The target is [ribosomal protein bS18]-alanine N-acetyltransferase from Gallaecimonas, which acetylates the N-terminal alanine of a ribosomal protein; its sequence is: MTFSTASPADLPALQFIESHQDYPWSETQLASCFGEGYRVRLLWQDNLTVGFSICQRVLDESTLFNICVLPACRGLGFGKLLMDDLIVEARAAGDSAIFLEVRASNSEAIGLYRRMGFEEVGRRKGYYPTVSTREDALVMRFSLDKV
The starting binder is a nanobody of 126 residues: QVQLQESGGGLVQAGGSLRLSCAASGSLDDLNRFGWYRQAPGKEREFVAGIDWDGRTKYADSVKGRFTISRDNAKNTVYLQMNSLKPEDTAVYYCAVRLIVFGGTGIGGIALKAYWGQGTQVTVSS

In silico complex, binder last:
């Protein structure tokens, strides 16, 4: 398993992986993530891109915008590998915190984030539309303390 | 829609003390994170101290033990107590606040945004 930093030339790989999500980002949305402060990381198994993460740094803080693993590769710990890569980079860069946002119903993702040390710090009621109503968004934070 | 106003800068002898204030007005979220930064002539702006909404603080190594950041949530004001000042602390000091913005670029989720004050000069004479 290896990582690489994506460039705009990798957009087709991002689109391919993202297309398997329930609510996929558009090509324009993915393309917008190569500006200042963005970091797009690809996870490779041999010659195959199996997942990615997208984050942005503002001052000494990072936000995880998107994390995605191919369906056939889920349940193999690759999501954790992508999160570990983000945390290692954020610590090396001197970030004070990483923020993310997640649907309240996404118990599997929330469970993973808590096990890794993220804590819920906010909630946006009714942020996500559903078929008949709206769903809350959780804001979670990983604090990077100096030793 | 956030405005920050610093005050308390000035001229002081080495070994002296100053207290900076940063008053915030406008729409702050409840997850706001304040920080002090400084820029000396000919140098890049650098982090000095930060304080979260829950009171957690962080300091640059160069100021640990000498500077203390604090906040008054009722006044939306952040303070920087600067003790044992050195000539190398001479700089323009800027207050910043980092906010969480939902739905920033139309893709859902959150983004981070920073707002800055205009700065206050601190000069430490030897």
């Amino acid at each position: 398993m290896t990582f690489s930093t994506a460039s705009p030339a990798d957009l087709p790989a991002l689109q391919f992986i993202e297309s398997h999500q329930d609510y996929p980002w558009s090509e324009t949305q993915l393309a917008s993530c190569f500006g200042e402060g963005y970091r797009v990381r690809l996870l490779w198994q041999d010659n195959l891109t199996v997942g990615f993460s997208i984050c942005q740094r503002v001052l000494d803080e990072s936000t995880l915008f998107n994390i995605c693993v191919l369906p056939a590769c889920r349940g193999l710990g690759f999501g954790k590998l992508l999160m570990d890569d983000l945390i290692v980079e954020a610590r090396a860069a001197g970030d004070s915190a990483i923020f993310l946002e997640v649907r309240a119903s996404n118990s599997e993702a929330i469970g993973l984030y808590r096990r890794m040390g993220f804590e819920e710090v906010g909630r946006r009621k009714g942020y996500y539309p559903t078929v008949s109503t709206r769903e809350d968004a959780l804001v979670m934070r990983f604090s990077l303390d100096k030793v | 829609q956030v405005q920050l106003q610093e005050s308390g800068g000035g001229l002081v002898q080495a070994g002296g003390s100053l207290r900076l204030s940063c008053a915030a007005s406008g729409s702050l979220d409840d997850l706001n994170r304040f920080g002090w930064y400084r820029q000396a002539p000919g140098k890049e702006r650098e982090f000095v101290a930060g304080i979260d909404w829950d009171g957690r603080t962080k300091y640059a190594d160069s100021v640990k033990g000498r500077f203390t950041i604090s906040r008054d949530n009722a006044k939306n004001t952040v303070y920087l107590q600067m003790n044992s000042l050195k000539p190398e602390d001479t700089a323009v000091y800027y207050c910043a606040v980092r906010l969480i913005v939902f739905g920033g670029t139309g893709i859902g989720g959150i983004a981070l945004k920073a707002y800055w004050g205009q700065g206050t000069q601190v000069t430490v004479s030897s």

Residues of both chains are numbered sequentially from the first residue shown, so the nanobody positions do not follow a standard antibody scheme. All structures and all effects described below are computed by a structure prediction model; none has been measured.

The site on the target is chemically mixed. Its strands and loops present acids (Asp60, Glu61, Glu101, Glu119) close to bases (Arg124, Arg134, Arg141), with hydrophobic and aromatic residues among them (Trp25, Tyr38, Leu59, Phe65, Phe99, Val121, Val139). In the starting model, binder Arg33 and Arg98 pair with the acids of the 60–61 stretch, binder Asp52 pairs with Arg141, and binder Leu31 and Trp53 cover hydrophobic surface. The long CDR3 supplies most of the remaining contacts. Each step below is compared with the current lead, which at first is the starting design.

The first step combines two CDR3 substitutions, isoleucine 100 to valine and glycine 109 to serine. Ile100 packs against target Phe99, while the backbone of Gly109 hydrogen-bonds to Glu101 and Tyr127. The double variant is predicted to behave as a compromised binder, and the lead stays as it was. Yet Val100 still packs on Phe99, and Ser109 keeps both backbone bonds while adding contacts to Tyr127 and Tyr128 and a further hydrogen bond to each of Glu101 and Tyr128. The contacts therefore do not explain the loss, nor can it be assigned to either substitution.

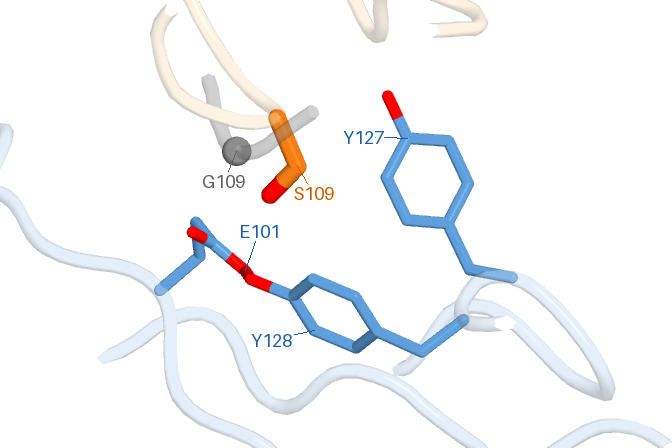
Close-up of glycine 109 to serine with target residues Glu101, Tyr127 and Tyr128; the old side chain is gray, the new one orange and the target's residues blue. Only one of the repeated predictions is pictured each time, with dashes for its possible hydrogen bonds; the text counts only contacts that most of the models share.

The second step takes glycine 109 to tyrosine alone, replacing the smallest residue with a large aromatic one at the same backbone contact with Glu101 and Tyr127. In the computational screen, this substitution is predicted to weaken binding, and it is not kept. Tyr109 packs on Tyr127 and Tyr128, but only the backbone bond to Tyr127 survives. Probably the bulky side chain cannot be housed here without disturbing the backbone contact with Glu101.

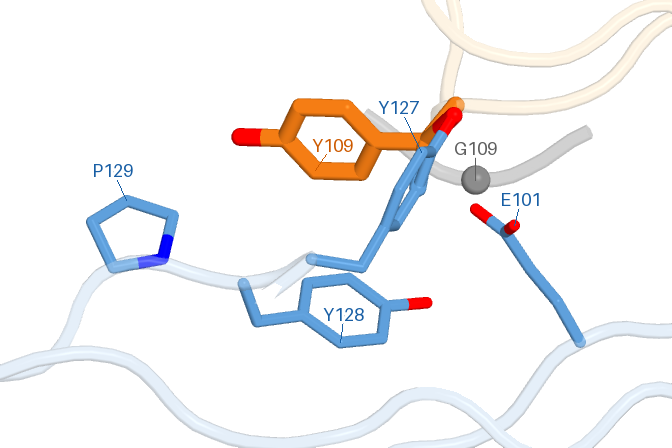
Close-up of glycine 109 to tyrosine with target residues Glu101, Tyr127, Tyr128 and Pro129.

The third step again pairs two CDR3 substitutions, valine 101 to proline and leucine 112 to arginine. Val101 has no steady contact with the target; Leu112 packs on Val58, Glu61, Ser62 and Thr63. The predicted verdict on the pair is improved binding, and the double variant becomes the current lead. The binder shifts on the target. Arg112 now forms a salt bridge with Glu101, a hydrogen bond to Tyr127 and a backbone hydrogen bond to Gln56, while Pro101 only grazes Arg124 and Tyr127. Elsewhere, binder Asp30 gains a salt bridge with Arg124, though Phe102 and Ile110 each lose a packing contact. The new charge pair with Glu101 is a likely contributor, but the two substitutions are not separated here.

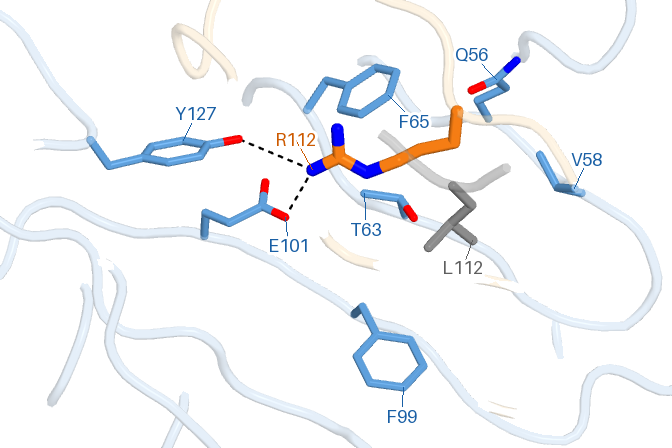
Close-up of leucine 112 to arginine with target residues Gln56, Val58, Thr63, Phe65, Phe99, Glu101 and Tyr127.

Next comes arginine 98 to lysine, a change that preserves the positive charge. Arg98, in CDR3, packs on Leu59 and Glu61 and forms salt bridges with Asp60 and Glu61. The binder carrying Lys98 is predicted to underperform the current lead, which is retained. The listed contacts are identical before and after, so they do not account for the drop. One possibility is that lysine's single amine serves two neighbouring acids less well than arginine's broader charged group.

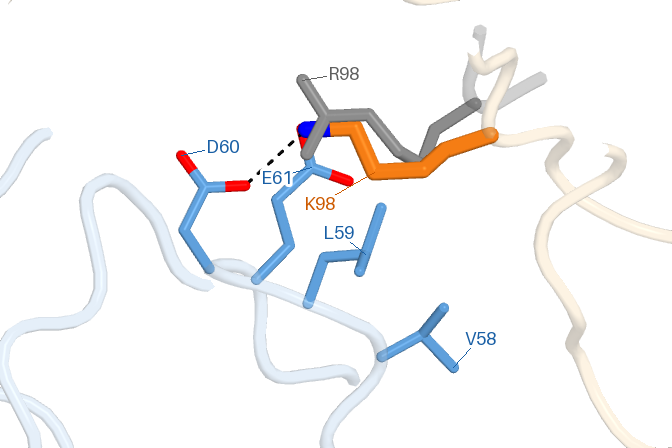
Close-up of arginine 98 to lysine with target residues Val58, Leu59, Asp60 and Glu61.

The following step changes alanine 111 to aspartate. Ala111 is a small CDR3 residue that makes only light contact with target Tyr38 and Gln56. The variant is predicted to behave as a severely compromised binder, and it is set aside. The model no longer places the binder with confidence, so no new contacts can be read. A plausible reason is that the space around this residue admits little more than a methyl group.

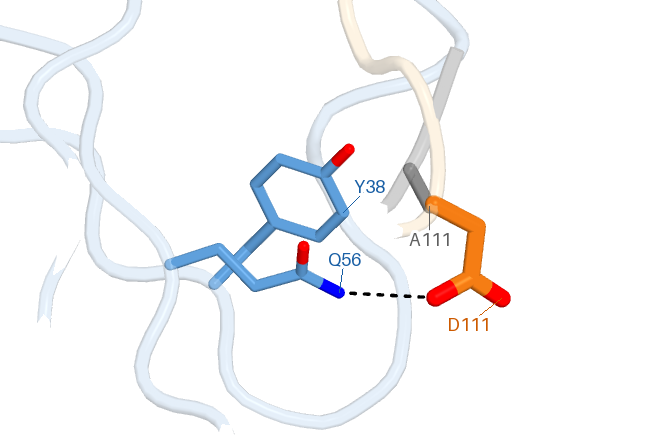
Close-up of alanine 111 to aspartate with target residues Tyr38 and Gln56.

The same residue is then changed from alanine 111 to phenylalanine, which offers aromatic surface in place of charge beside Tyr38 and Gln56. In the computational screen, this too is predicted to weaken binding greatly, and the lead is unchanged. Again the binder has no reliable placement. Since a charged and a hydrophobic replacement fail alike, size is the simpler inference.

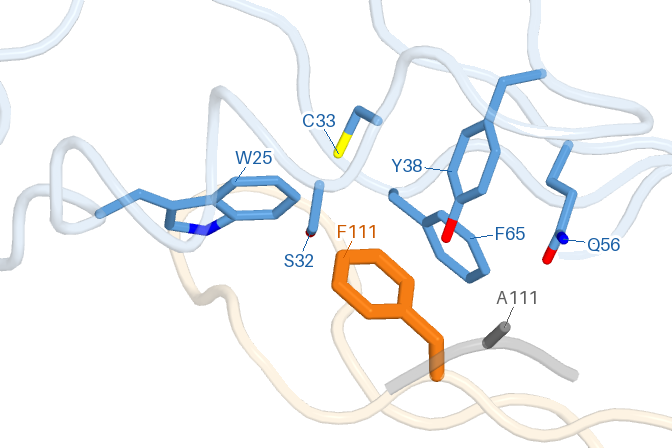
Close-up of alanine 111 to phenylalanine with target residues Trp25, Ser32, Cys33, Tyr38, Gln56 and Phe65.

The next step joins threonine 105 to glycine with lysine 113 to glutamate, both in CDR3. Thr105 lies lightly against Tyr127, Tyr128 and Pro129, and Lys113 lightly against Val58. The predicted verdict on the pair is greatly reduced binding, and neither substitution is carried forward. The pose is lost, so the contacts offer no explanation. Glycine may loosen the loop and glutamate reverses a charge, but their effects cannot be told apart.

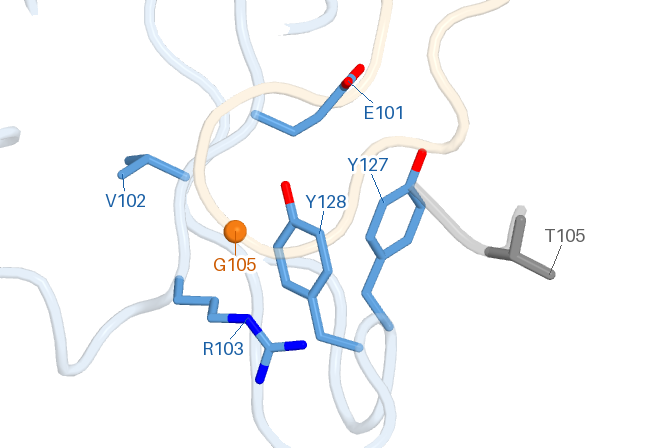
Close-up of threonine 105 to glycine, with the variant laid onto the earlier design's pose, and target residues Glu101, Val102, Arg103, Tyr127 and Tyr128.

Alanine 96 to leucine follows. Ala96 sits at the start of CDR3 and has no steady contact with the target. The binder carrying Leu96 is predicted to underperform the current lead by a wide margin, and the lead stands. Leu96 does gain packing on Leu59, but Arg112 loses its salt bridge with Glu101. The added bulk probably costs more by displacing CDR3 than it returns in hydrophobic contact.

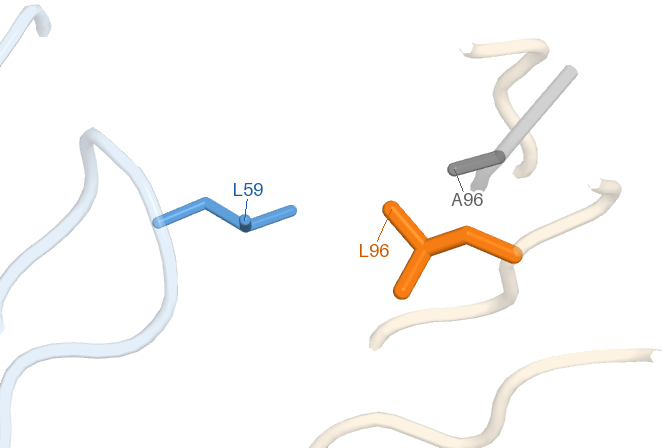
Close-up of alanine 96 to leucine with target residue Leu59.

Another double step takes aspartate 52 to phenylalanine in CDR2 and arginine 98 to tyrosine in CDR3. Asp52 forms a salt bridge with Arg141, and Arg98 pairs with Asp60 and Glu61. This variant is predicted to behave as a badly compromised binder, and it is not kept. No confident placement remains. Both substitutions remove a charge that faces its opposite on the target, which fits the collapse, although the share of each is unknown.

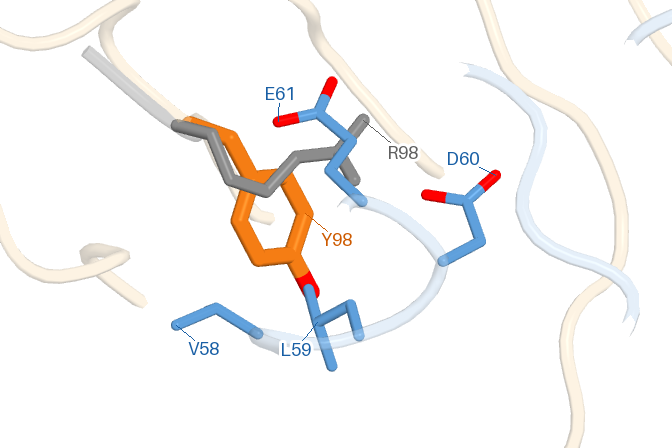
Close-up of arginine 98 to tyrosine, with the variant laid onto the earlier design's pose, and target residues Val58, Leu59, Asp60 and Glu61.

Isoleucine 107 to valine is a subtler change, trimming one carbon from a CDR3 side chain that packs on Gln29. In the computational screen, it is predicted to weaken binding, and the lead remains. Val107 makes only light contact with Trp25, Gln29 and Tyr127, and Asp30 and Leu31 lose their contacts with Arg124. The shorter side chain probably fills this spot less well.

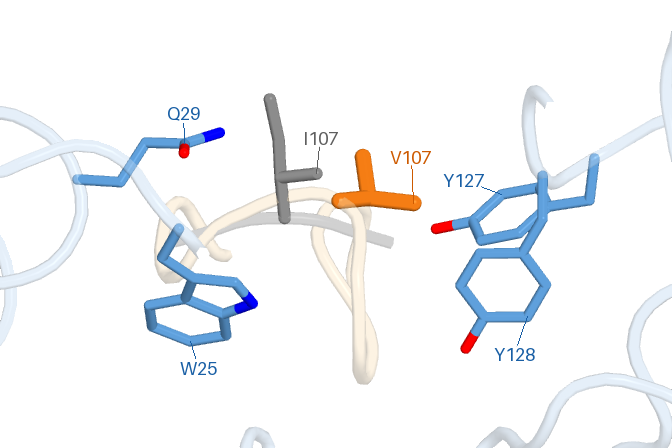
Close-up of isoleucine 107 to valine with target residues Trp25, Gln29, Tyr127 and Tyr128.

Lysine 58 to methionine replaces a charged CDR2 side chain with an uncharged one of similar length. Lys58 lies loosely near Asp60, Gly94, Ser96 and Asp145. The predicted verdict is greatly reduced binding, and the substitution is dropped. The pose cannot be trusted, so no replacement contacts are available. Losing a positive charge close to two acids is the likely cause.

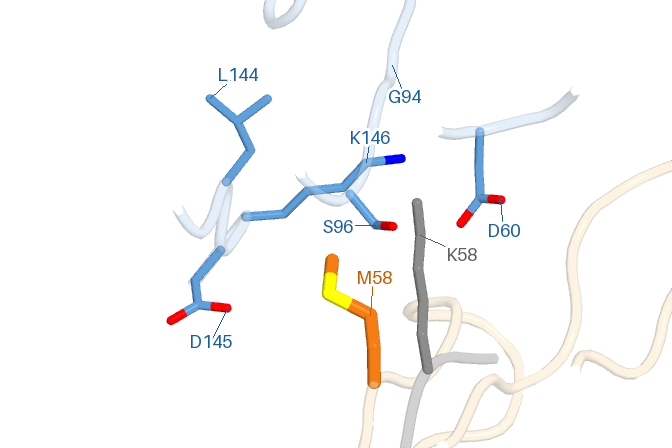
Close-up of lysine 58 to methionine with target residues Asp60, Gly94, Ser96, Leu144, Asp145 and Lys146.

Tryptophan 53 to phenylalanine keeps an aromatic ring in CDR2 but makes it smaller. Trp53 packs on Phe99, Val121 and Arg141. The binder carrying Phe53 is predicted to outperform the current lead and takes its place. Phe53 retains the packing on Phe99 and Val121 but not that on Arg141, so the contact list does not explain the gain. The smaller ring may simply fit with less crowding.

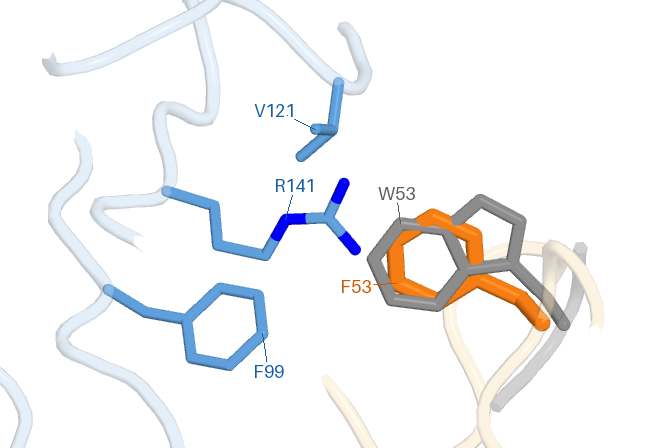
Close-up of tryptophan 53 to phenylalanine with target residues Phe99, Val121 and Arg141.

Phenylalanine 102 to threonine removes an aromatic CDR3 side chain that packs on Arg124. The variant is predicted to behave as a compromised binder, and the lead is retained. Thr102 merely grazes Arg124. Around it, Leu31 loses packing on Val121 and Arg33 loses packing on Phe99, while Arg33 gains a salt bridge with Asp60 and Lys58 loses its own. Threonine probably offers too little surface to cover the arginine.

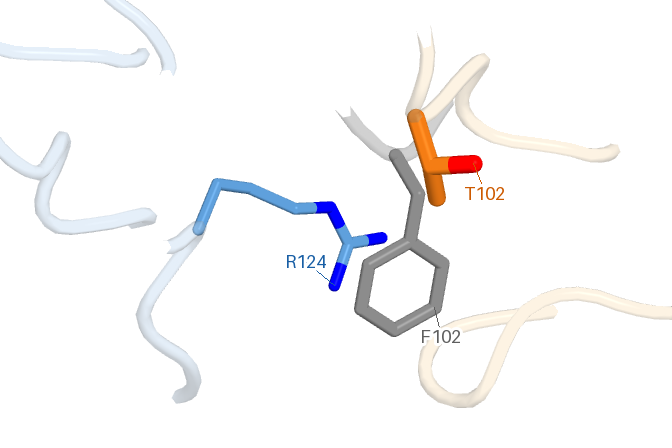
Close-up of phenylalanine 102 to threonine with target residue Arg124.

Isoleucine 107 to leucine exchanges one aliphatic side chain for another of equal size. In the current lead, Ile107 packs on Trp25 and Pro129, and its backbone hydrogen-bonds to Gln29. In the computational screen, the substitution is predicted to leave binding about the same, so the lead is not replaced. Leu107 touches Trp25 and Gln29 only lightly, and Arg33 loses packing on Glu61. The equal size and hydrophobicity may explain why so little changes overall.

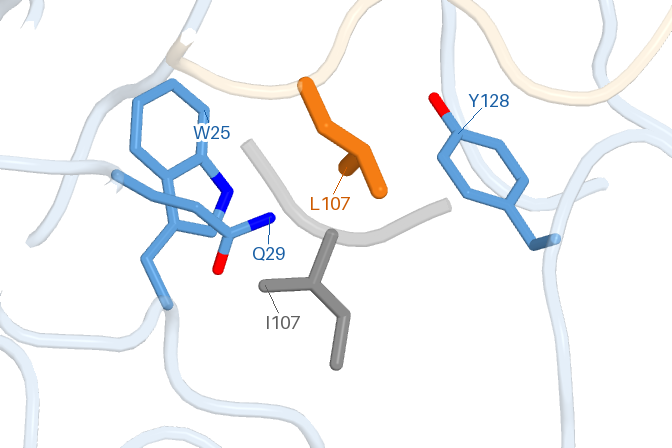
Close-up of isoleucine 107 to leucine, with the old binder laid onto the new pose, and target residues Trp25, Gln29 and Tyr128.

Glycine 109 to tyrosine now returns, in a binder that sits differently from the one in which it was first tried. Gly109 here only brushes Trp25 and Phe65. The predicted verdict is improved binding, and Tyr109 enters the current lead. Its side chain packs on Trp25, Cys33, Tyr38 and Phe65, and hydrogen-bonds to Tyr38 and to both the side chain and backbone of Ser32. Arg56 also gains a salt bridge with Glu119. Tyrosine suits this mixed pocket, presumably because it joins an aromatic ring to a polar hydroxyl.

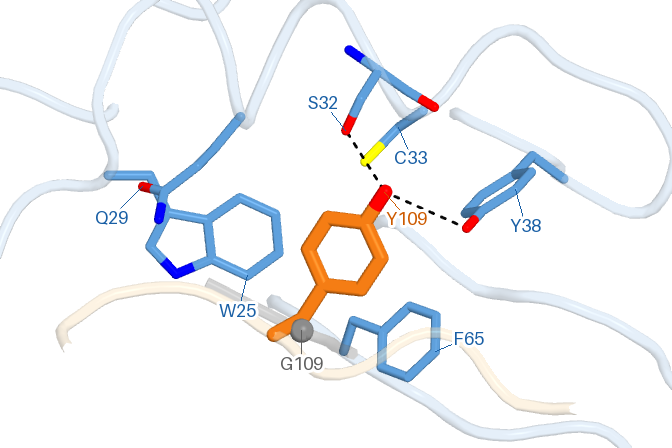
Close-up of glycine 109 to tyrosine with target residues Trp25, Gln29, Ser32, Cys33, Tyr38 and Phe65.

The next step strips two side chains at once, isoleucine 107 to glycine and tyrosine 109 to glycine. Ile107 packs on Tyr23 and Trp25 and keeps its backbone bond to Gln29; Tyr109 holds the pocket contacts just described. The binder carrying both glycines is predicted to underperform the current lead, which is kept. At these two positions only light contacts with Trp25 and Phe65 remain, and the salt bridge between Arg56 and Glu119 disappears. Lost side-chain surface is the likely reason, though this pair does not show how much Ile107 contributes.

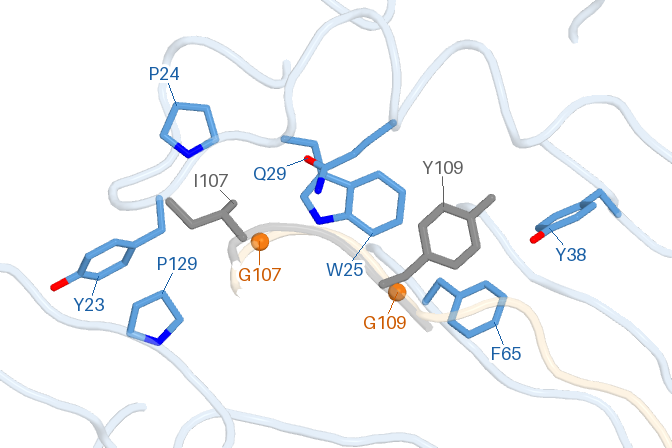
Close-up of tyrosine 109 to glycine and isoleucine 107 to glycine with target residues Tyr23, Pro24, Trp25, Gln29, Tyr38, Phe65 and Pro129.

Proline 101 to valine restores the starting residue at that position alone. The backbone of Pro101 hydrogen-bonds to Arg124. The variant is predicted to behave as a far weaker binder, and Pro101 stays. Val101 has no steady contact; Arg33 exchanges its salt bridge with Glu61 for one with Asp60, and both Arg33 and Phe53 lose packing on Phe99. Proline's restricted backbone probably helps to hold the loop in shape.

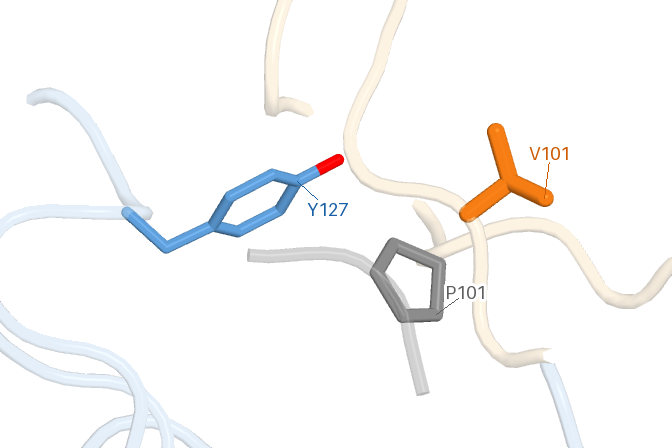
Close-up of proline 101 to valine with target residue Tyr127.

Leucine 31 to asparagine, in CDR1, is combined with alanine 114 to threonine, in CDR3. Leu31 packs on Val121 and Val139, and Ala114 on Leu59. In the computational screen, the pair is predicted to weaken binding greatly, and neither is adopted. The placement is lost. A polar asparagine suits two valines poorly, but the contribution of threonine 114 remains unresolved.

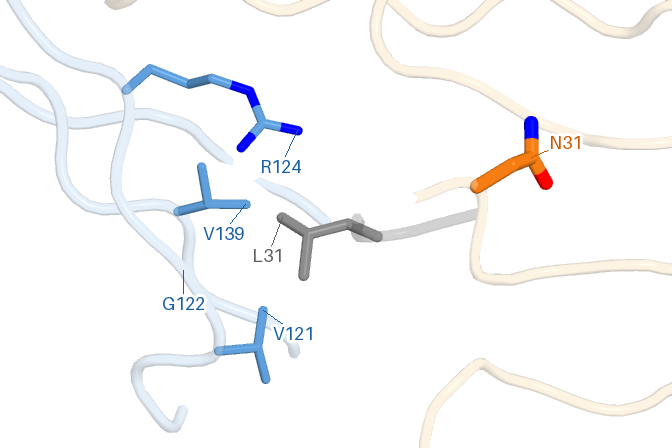
Close-up of leucine 31 to asparagine, with the variant laid onto the earlier design's pose, and target residues Val121, Gly122, Arg124 and Val139.

The overall best is therefore the lead carrying Pro101, Arg112, Phe53 and Tyr109, predicted to bind far better than the starting design: QVQLQESGGGLVQAGGSLRLSCAASGSLDDLNRFGWYRQAPGKEREFVAGIDFDGRTKYADSVKGRFTISRDNAKNTVYLQMNSLKPEDTAVYYCAVRLIPFGGTGIGYIARKAYWGQGTQVTVSS

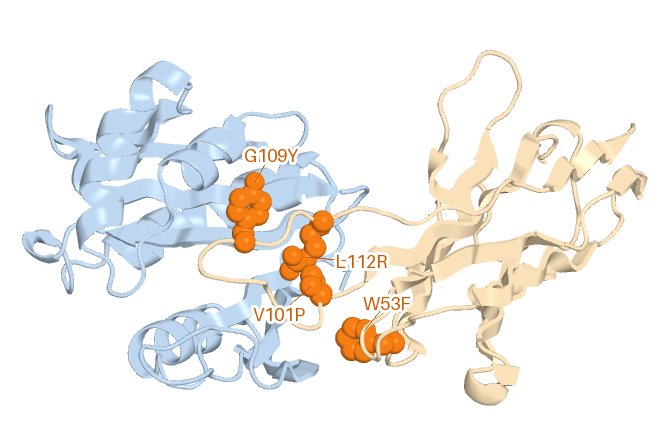
The whole final complex, with the target in pale blue, the binder in pale orange and the side chains that differ from the start shown as orange spheres.

Taken together, the predictions favor a binder that meets each of this target's charges with its opposite. Arginine is preferred at position 98, facing Asp60 and Glu61, where even lysine is predicted to do worse. A positive charge is favored at 58, near Asp60, and arginine at 112 pairs with Glu101, although its gain arrived together with Pro101. Acids at 30 and 52 face Arg124 and Arg141; the case for Asp52 rests on a double substitution, and Asp30 was never varied.

Between these charges, the target calls for hydrophobic and aromatic cover. The predictions favor phenylalanine over tryptophan at 53, phenylalanine over threonine at 102, and isoleucine or leucine over valine at 107. Leucine at 31 matches Val121 and Val139, with the doubt that its only test was paired. Tyrosine at 109 fills the pocket formed by Trp25, Ser32, Cys33, Tyr38 and Phe65, but only in the shifted pose; in the original one it is predicted to do harm.

The predictions also advise against bulk at 96 and 111, where alanine is favored, and against giving up proline at 101. Finally, a longer contact list is no guarantee of a better prediction, as the steps that introduced Ser109 and Phe53 show from opposite directions.